Interviewer: How can a small helical binder hold a surface where greasy side chains lie among charged ones? That is the problem at this site on a hydrolase from Rhodospirillales, and the binder has 69 residues to work with.

The target sequence: MDATRASLLIIDVQEKLYPACQEPDQTVANCCFLVKCANRLGVPVLVTEQYPKGLGHTAPEILELVGQNGDGPEGGNVISKVAFSAVSADGFIDKIEENTGRDQVVVVGMETHVCVLQTVMELIERGREVYLVADAVTSRSMHDKIFAIERMRDAGAKIVTRESVMFEWLRVAGTPEFKELSALIK

The starting binder: NQEQREAMQAFEEEFLAELEEEGLPPLGLEAGAYMWDFTNKAVAYLMQQLGATQAEVEQLLDEFVDRVQ

Designer: The site is mostly loops. The binder's second helix meets target Leu17, Leu55 and Phe84, along with the charged Lys16, Glu111 and Arg140. Its third helix lies against target Tyr51, Lys53 and Val82. All structures and outcomes here come from computation, with no assay behind them. Every substitution is in the binder, and each variant is compared with its parent, the best design so far.

Interviewer: What happens with Leu27 to Lys, Gly28 to Asp, Val43 to Thr and Asp62 to Glu?

Designer: The predicted effect is strongly negative. Position 27, in a loop, loses its backbone hydrogen bond to target Lys16, and the more polar Thr43 only grazes target Val82. Binder Met35 and Val65 also lose some packing. Glu62 gains a salt bridge to target Lys53 but gives up one hydrogen bond to Tyr51. The blame can't be divided among the four.

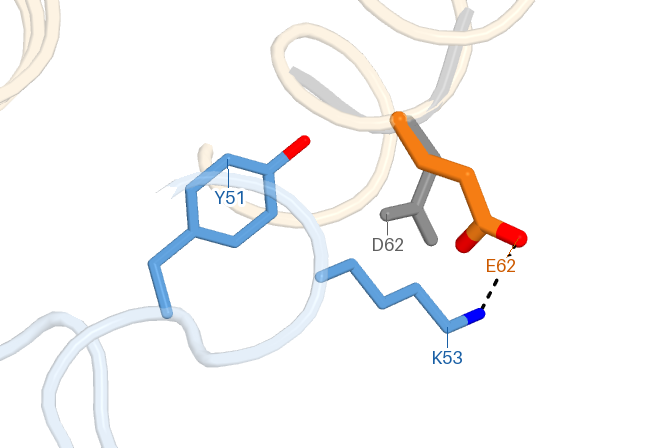
Asp62 to Glu near target Tyr51 and Lys53, with the old side chain gray, the new one orange and target residues blue. Only one of the repeated predictions is pictured each time, with dashes for its possible hydrogen bonds; a bond that most other predictions lack is treated as absent in the text.

Interviewer: And Trp36 to Tyr, in the second helix?

Designer: That is a better predicted binder, and it becomes the parent. Tyrosine keeps tryptophan's packing on target Leu17, Leu55 and Glu111 and the hydrogen bond to Glu111, while trading contact with Gln50 for Arg140. A smaller ring tipped with a hydroxyl may suit this partly greasy, partly charged spot.

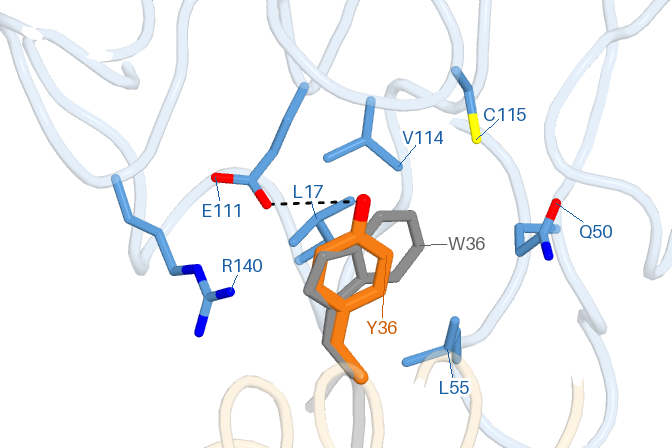
Trp36 to Tyr among target Leu17, Gln50, Leu55, Glu111 and Arg140.

Interviewer: How about Ala44 to Thr with Glu58 to Val?

Designer: The predicted effect is neutral, so the parent stays. Val58 rests on target Val82, as the glutamate does. Thr44 makes less contact with target Phe84 than alanine, and binder Val43 loses its packing on that ring, apparently at little net cost.

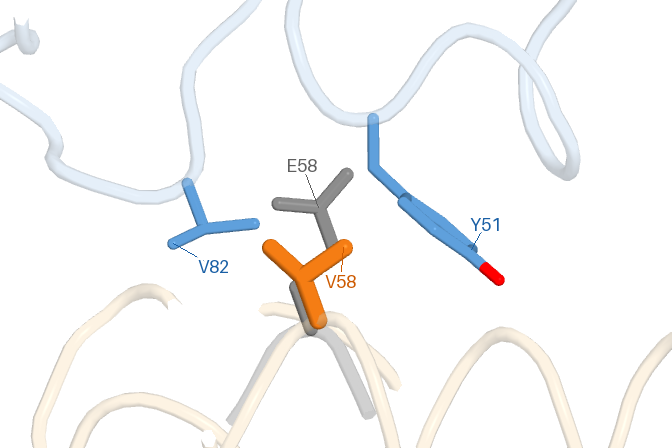
Glu58 to Val beside target Tyr51 and Val82.

Interviewer: What about Tyr36 to Lys and Leu61 to Phe?

Designer: Predicted binding is essentially unchanged, and neither is kept. Lys36 still lies against target Leu17 and Leu55 but loses Glu111 and Arg140. In the third helix, Phe61 adds target Val82 to leucine's contact with Tyr51, and binder Val57 also reaches Val82. The salt bridge to target Lys53 passes from binder Asp66 to Asp62. A loss and a gain may be cancelling.

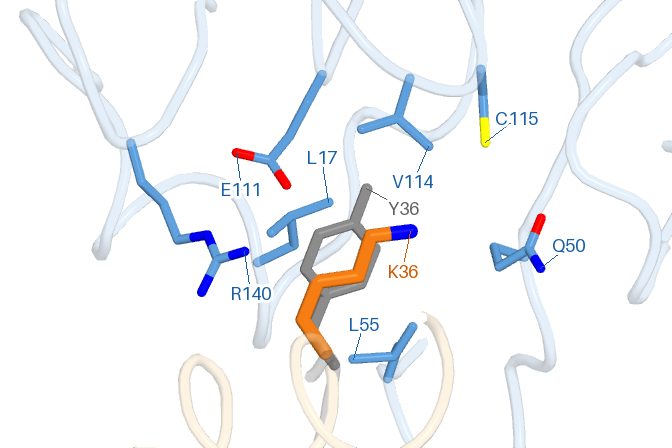
Tyr36 to Lys among target Leu17, Leu55, Glu111 and Arg140.

Interviewer: Take Leu27 to Gln, Leu29 to Pro, Gln54 to Glu and Leu61 to Phe.

Designer: Together they make a poorer predicted binder. Target Lys16 loses both the backbone hydrogen bond from position 27 and the packing from 29. Glu54 bonds to the backbone of target Val82 instead of Ser88, and binder Asn40 leaves target Phe84. Phe61 again reaches Val82, which seems insufficient to compensate.

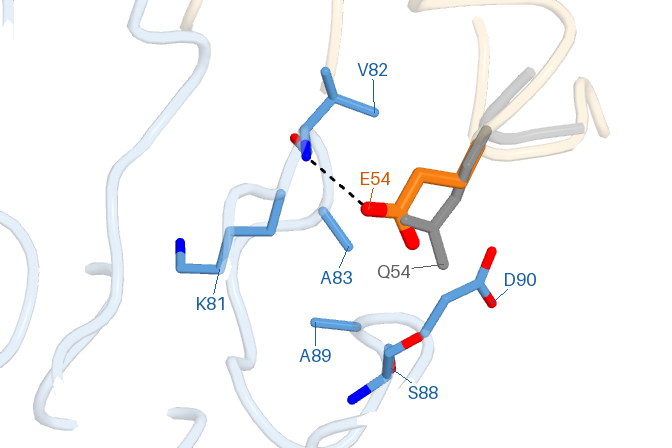
Gln54 to Glu near target Val82, Ser88 and Asp90.

Interviewer: What do Gly32 to Glu and Tyr36 to Glu do?

Designer: Their predicted effect is heavily negative. The complex has no reliable placement, so the new contacts are unknown. In the parent, Gly32 skims target Lys16 and Leu55, and Tyr36 bonds to target Glu111. A carboxylate at 36 could repel Glu111, and a side chain at 32 might lack room.

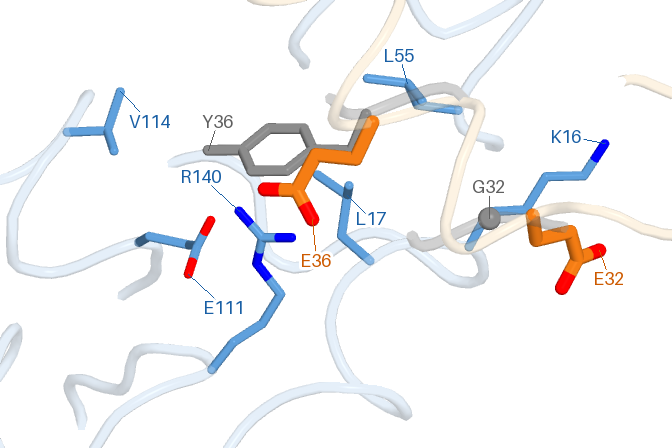
Tyr36 to Glu and Gly32 to Glu, with target Lys16, Leu17, Leu55, Glu111 and Arg140.

Interviewer: And Leu29 to Ala with Gly32 to Arg?

Designer: This is a much poorer predicted binder. Alanine loses leucine's packing on target Lys16. Arg32 packs there instead, but brings one positive charge near another, and binder Met35 slips off target Gly54. Either the lost leucine or the added bulk could be responsible.

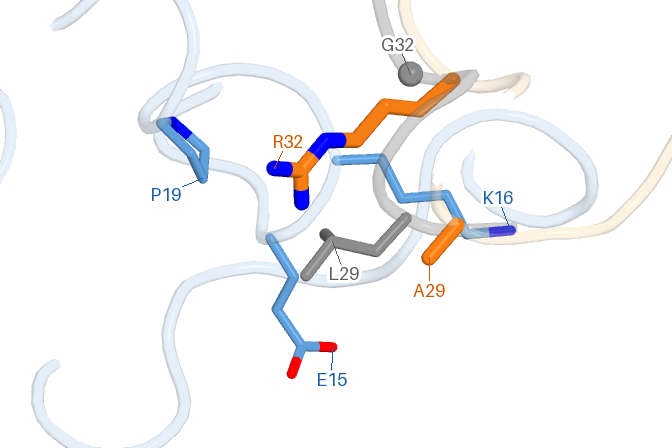
Gly32 to Arg and Leu29 to Ala near target Glu15, Lys16 and Pro19.

Interviewer: Now Leu29 to Gly, Gly32 to Asn, Asp37 to Pro and Glu58 to Trp?

Designer: The effect on predicted binding is large and negative, and the binder's position is uncertain. The changes remove the leucine that meets target Lys16 and the aspartate paired with target Arg140, and put a bulky ring where Glu58 meets target Val82. Proline may also disrupt the second helix, but no cause is isolated.

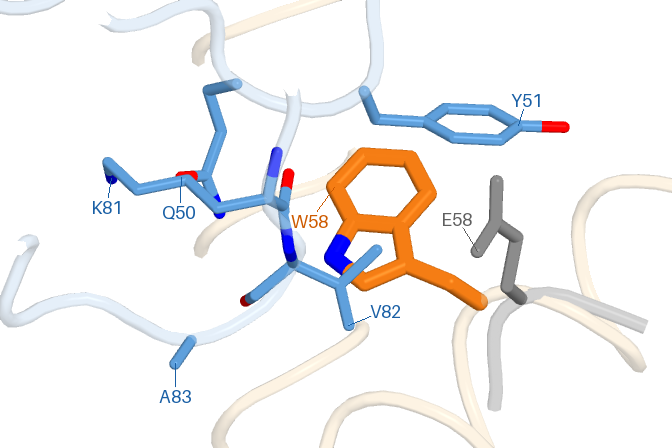
Glu58 to Trp near target Tyr51 and Val82, with the variant overlaid on the parent's pose.

Interviewer: What does Leu61 to Trp do?

Designer: It gives a far poorer predicted binder, with no dependable docking arrangement. Leucine packs on target Tyr51 and makes a backbone hydrogen bond to it. Since phenylalanine can be accommodated here, I infer that tryptophan's double ring is too large or wrongly shaped.

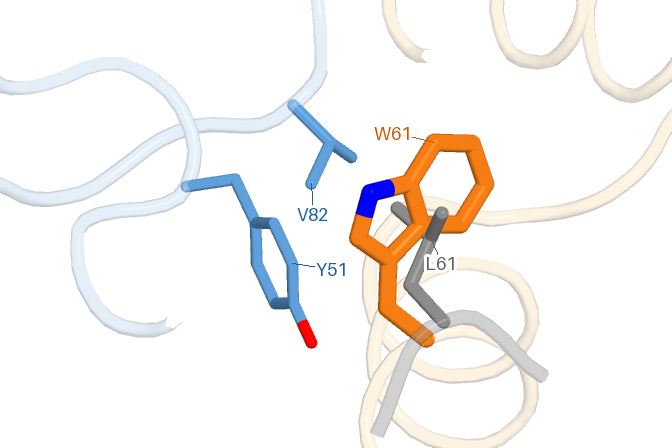
Leu61 to Trp beside target Tyr51 and Val82.

Interviewer: How do Gln54 to Arg and Leu61 to Phe fare?

Designer: The predicted effect is negative. Arg54 keeps glutamine's contacts with target Val82 and the Ser88 backbone and adds a salt bridge to target Asp90. Phe61 reaches Val82, while binder Val65 and Asp66 leave target Lys53, as in the neutral variant with Lys36. The contacts don't explain the decline, so an extra salt bridge is no guarantee.

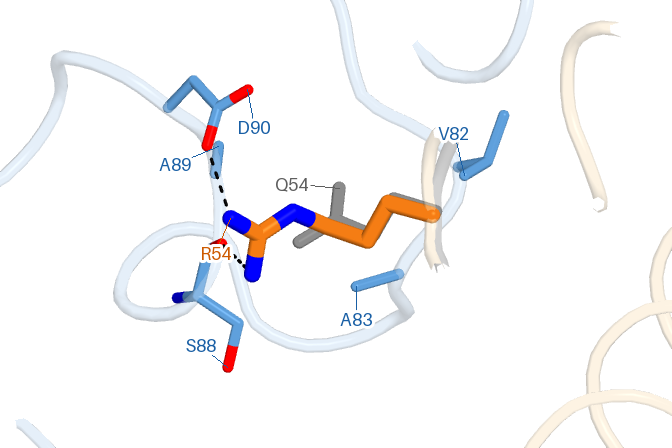
Gln54 to Arg near target Val82, Ser88 and Asp90.

Interviewer: And Asp37 to Tyr?

Designer: That makes a poorer predicted binder. Aspartate, on the second helix, forms a salt bridge with target Arg140, whereas tyrosine finds no lasting contact. With only one substitution, the lost charge pair is the likely reason.

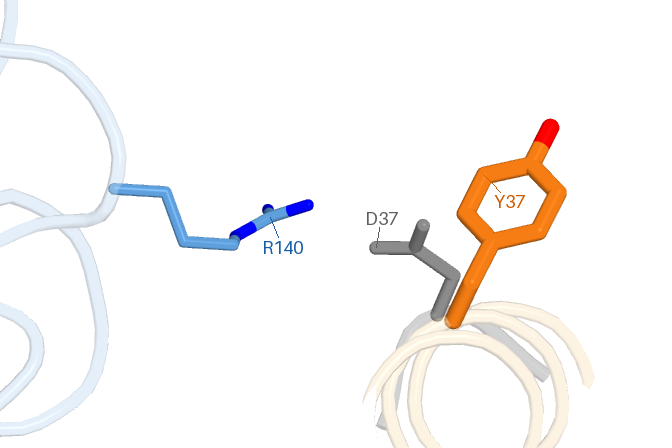
Asp37 to Tyr beside target Arg140.

Interviewer: What about Ala33 to Pro with Leu61 to Phe?

Designer: The predicted effect is positive, and both enter the parent. Pro33, like alanine, only brushes target Lys16, Ala20 and Arg140. Phe61 spans target Tyr51 and Val82, binder Val57 joins it on Val82, and Asp62 takes over target Lys53 from Val65 and Asp66. Broader nonpolar packing may help, but Phe61 never appears alone, and proline could contribute by stiffening the backbone.

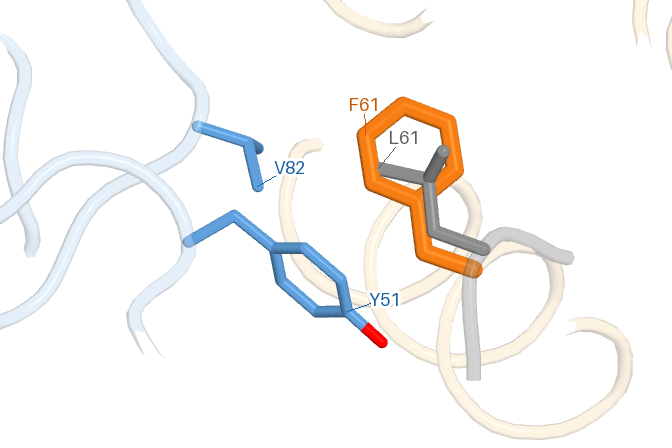
Leu61 to Phe beside target Tyr51 and Val82.

Interviewer: Then Gly28 to Ser and Glu58 to Ile?

Designer: The pair gives a better predicted binder and is carried forward. Ser28 stays at the fringe of target Lys16. Ile58 packs on target Val82, which the glutamate only skims in this parent. That nonpolar match is plausible, though the earlier variant with Val58 is neutral and the serine may matter too.

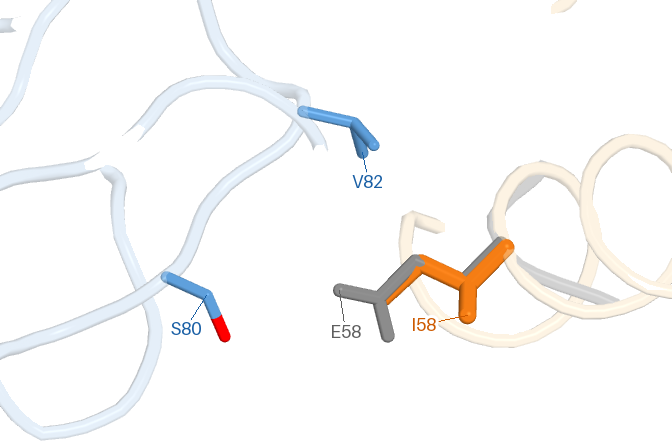
Glu58 to Ile near target Ser80 and Val82.

Interviewer: What comes of Met35 to Ala and Phe61 to Met?

Designer: A sharply negative predicted effect. Alanine is too short to keep methionine's packing on target Gly54 and Leu55. Met61 holds target Tyr51 but loses Val82. Binder Val65 regains target Lys53, yet two nonpolar patches thin out at once, and either could matter.

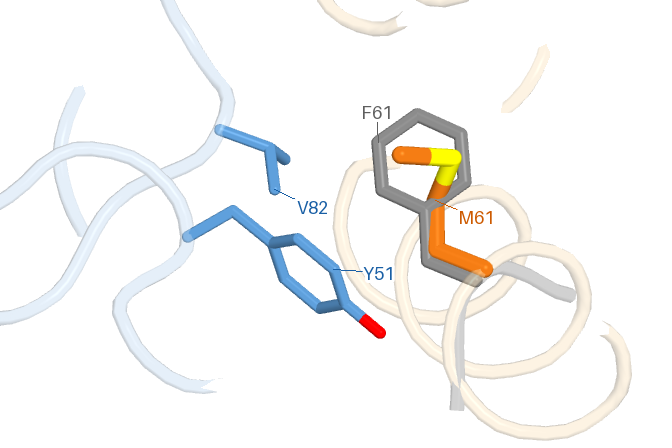
Phe61 to Met beside target Tyr51 and Val82.

Interviewer: Consider Gln4 to Met, Tyr36 to Gln, Val43 to Ile and Ile58 to Lys.

Designer: The result is a better predicted binder, and all four join the parent. Position 4 has no stable target contact either way. Gln36 packs only on target Leu17, but makes the hydrogen bond to Glu111 that tyrosine lacks in this parent. Ile43 keeps valine's contacts with target Val82 and Phe84, while Lys58 largely withdraws from Val82. At target Lys53, binder Val65 gains packing and Asp62 loses its salt bridge. The restored hydrogen bond or a fuller fit at 43 might explain the gain, but neither is tested alone.

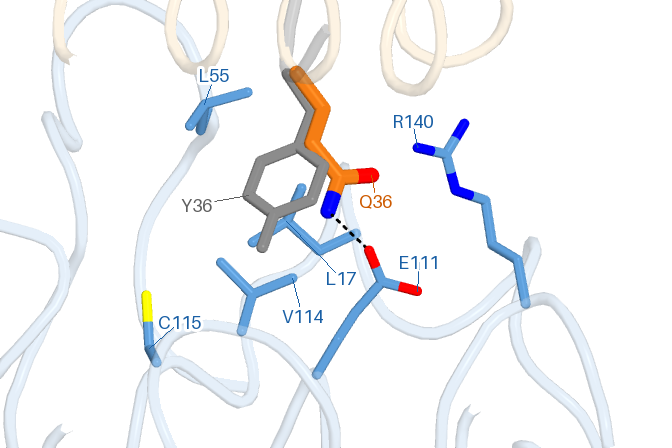
Tyr36 to Gln among target Leu17, Leu55, Glu111 and Arg140.

Interviewer: And Met35 to Leu, Asn40 to Gln, Ala44 to Val and Val65 to Glu?

Designer: The predicted effect is strongly negative, leaving no trustworthy model of the complex. In the parent, Met35 lies on target Gly54 and Leu55, Asn40 and Ala44 on target Phe84, and Val65 on target Tyr51 and Lys53. Larger residues may crowd Phe84, though that is only one possibility.

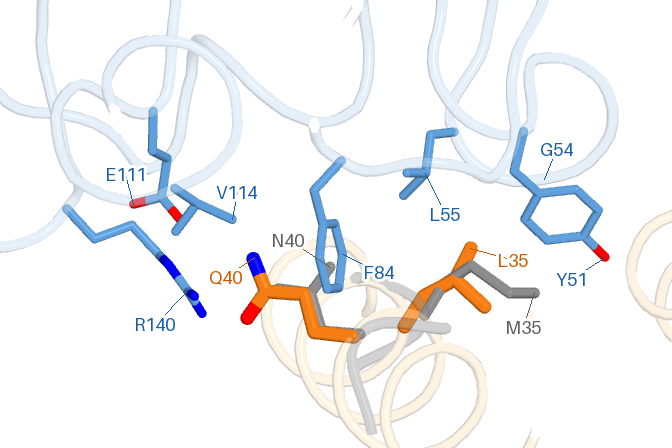
Met35 to Leu and Asn40 to Gln, with target Gly54, Leu55 and Phe84.

Interviewer: How about Met35 to Asn with Ile43 to Leu?

Designer: This is a far poorer predicted binder, again without a credible placement. Short, polar asparagine seems ill suited to methionine's seat on target Gly54 and Leu55. Leucine also branches differently from isoleucine, which could disturb the fit on target Val82 and Phe84.

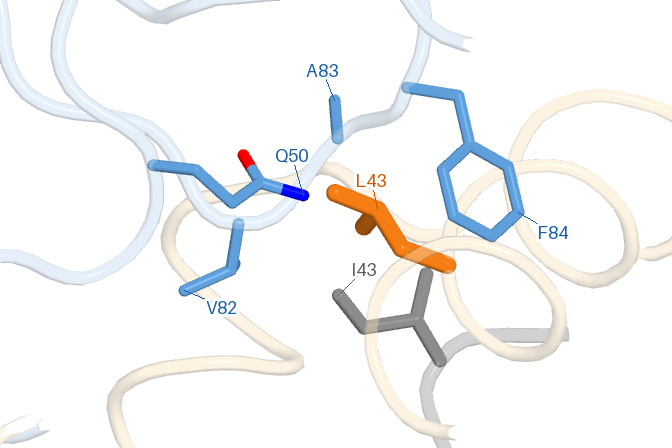
Ile43 to Leu near target Val82 and Phe84, with the variant overlaid on the parent's pose.

Interviewer: What about Leu27 to Glu and Gln54 to Thr?

Designer: The predicted effect is negative, so the parent stands. Glu27 keeps the backbone hydrogen bond to target Lys16. Thr54 still packs on target Val82 but loses the bond to the Ser88 backbone, perhaps for lack of reach, and binder Ala44 leaves target Phe84.

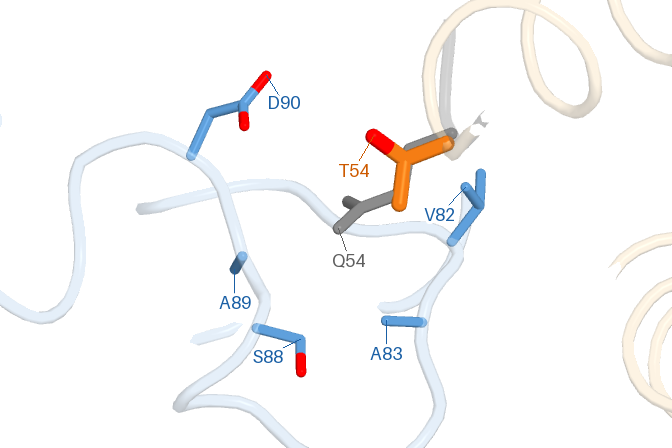
Gln54 to Thr near target Val82 and Ser88.

Interviewer: Which design comes out best overall?

Designer: The one carrying Met4, Ser28, Pro33, Gln36, Ile43, Lys58 and Phe61. It is a far better predicted binder than the start, with a confidently modelled interface.

Its sequence: NQEMREAMQAFEEEFLAELEEEGLPPLSLEAGPYMQDFTNKAIAYLMQQLGATQAEVKQLFDEFVDRVQ

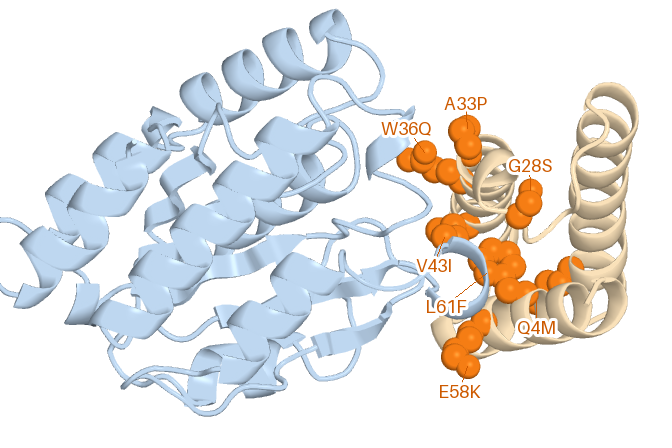
The final complex, with the target pale blue, the binder pale orange and side chains that differ from the start as orange spheres.

Interviewer: So what does this target want from a binder?

Designer: The predictions favor nonpolar packing with a few well placed polar partners. That means Met35 on target Gly54 and Leu55, Ile43 on target Val82 and Phe84, and Phe61 across target Tyr51 and Val82, supported by Val57 and Val65. Compact Asn40 and Ala44 sit against Phe84, and Leu27 and Leu29 hold target Lys16.

Position 36 does best with an uncharged hydrogen bond donor for target Glu111, such as glutamine or tyrosine. Position 37 favors an acid for target Arg140, and 54 a glutamine that reaches the target's Ser88 backbone. Binder Asp62 and Asp66 pair with target Tyr51 and Lys53, while position 58 tolerates varied side chains.

The clearest things to avoid are tryptophan at 61 and tyrosine in place of Asp37. Every variant replacing Leu27, Leu29, Gly32, Met35 or Gln54 is also a poorer predicted binder, as is the one with an acid at 36, though those changes always come with others.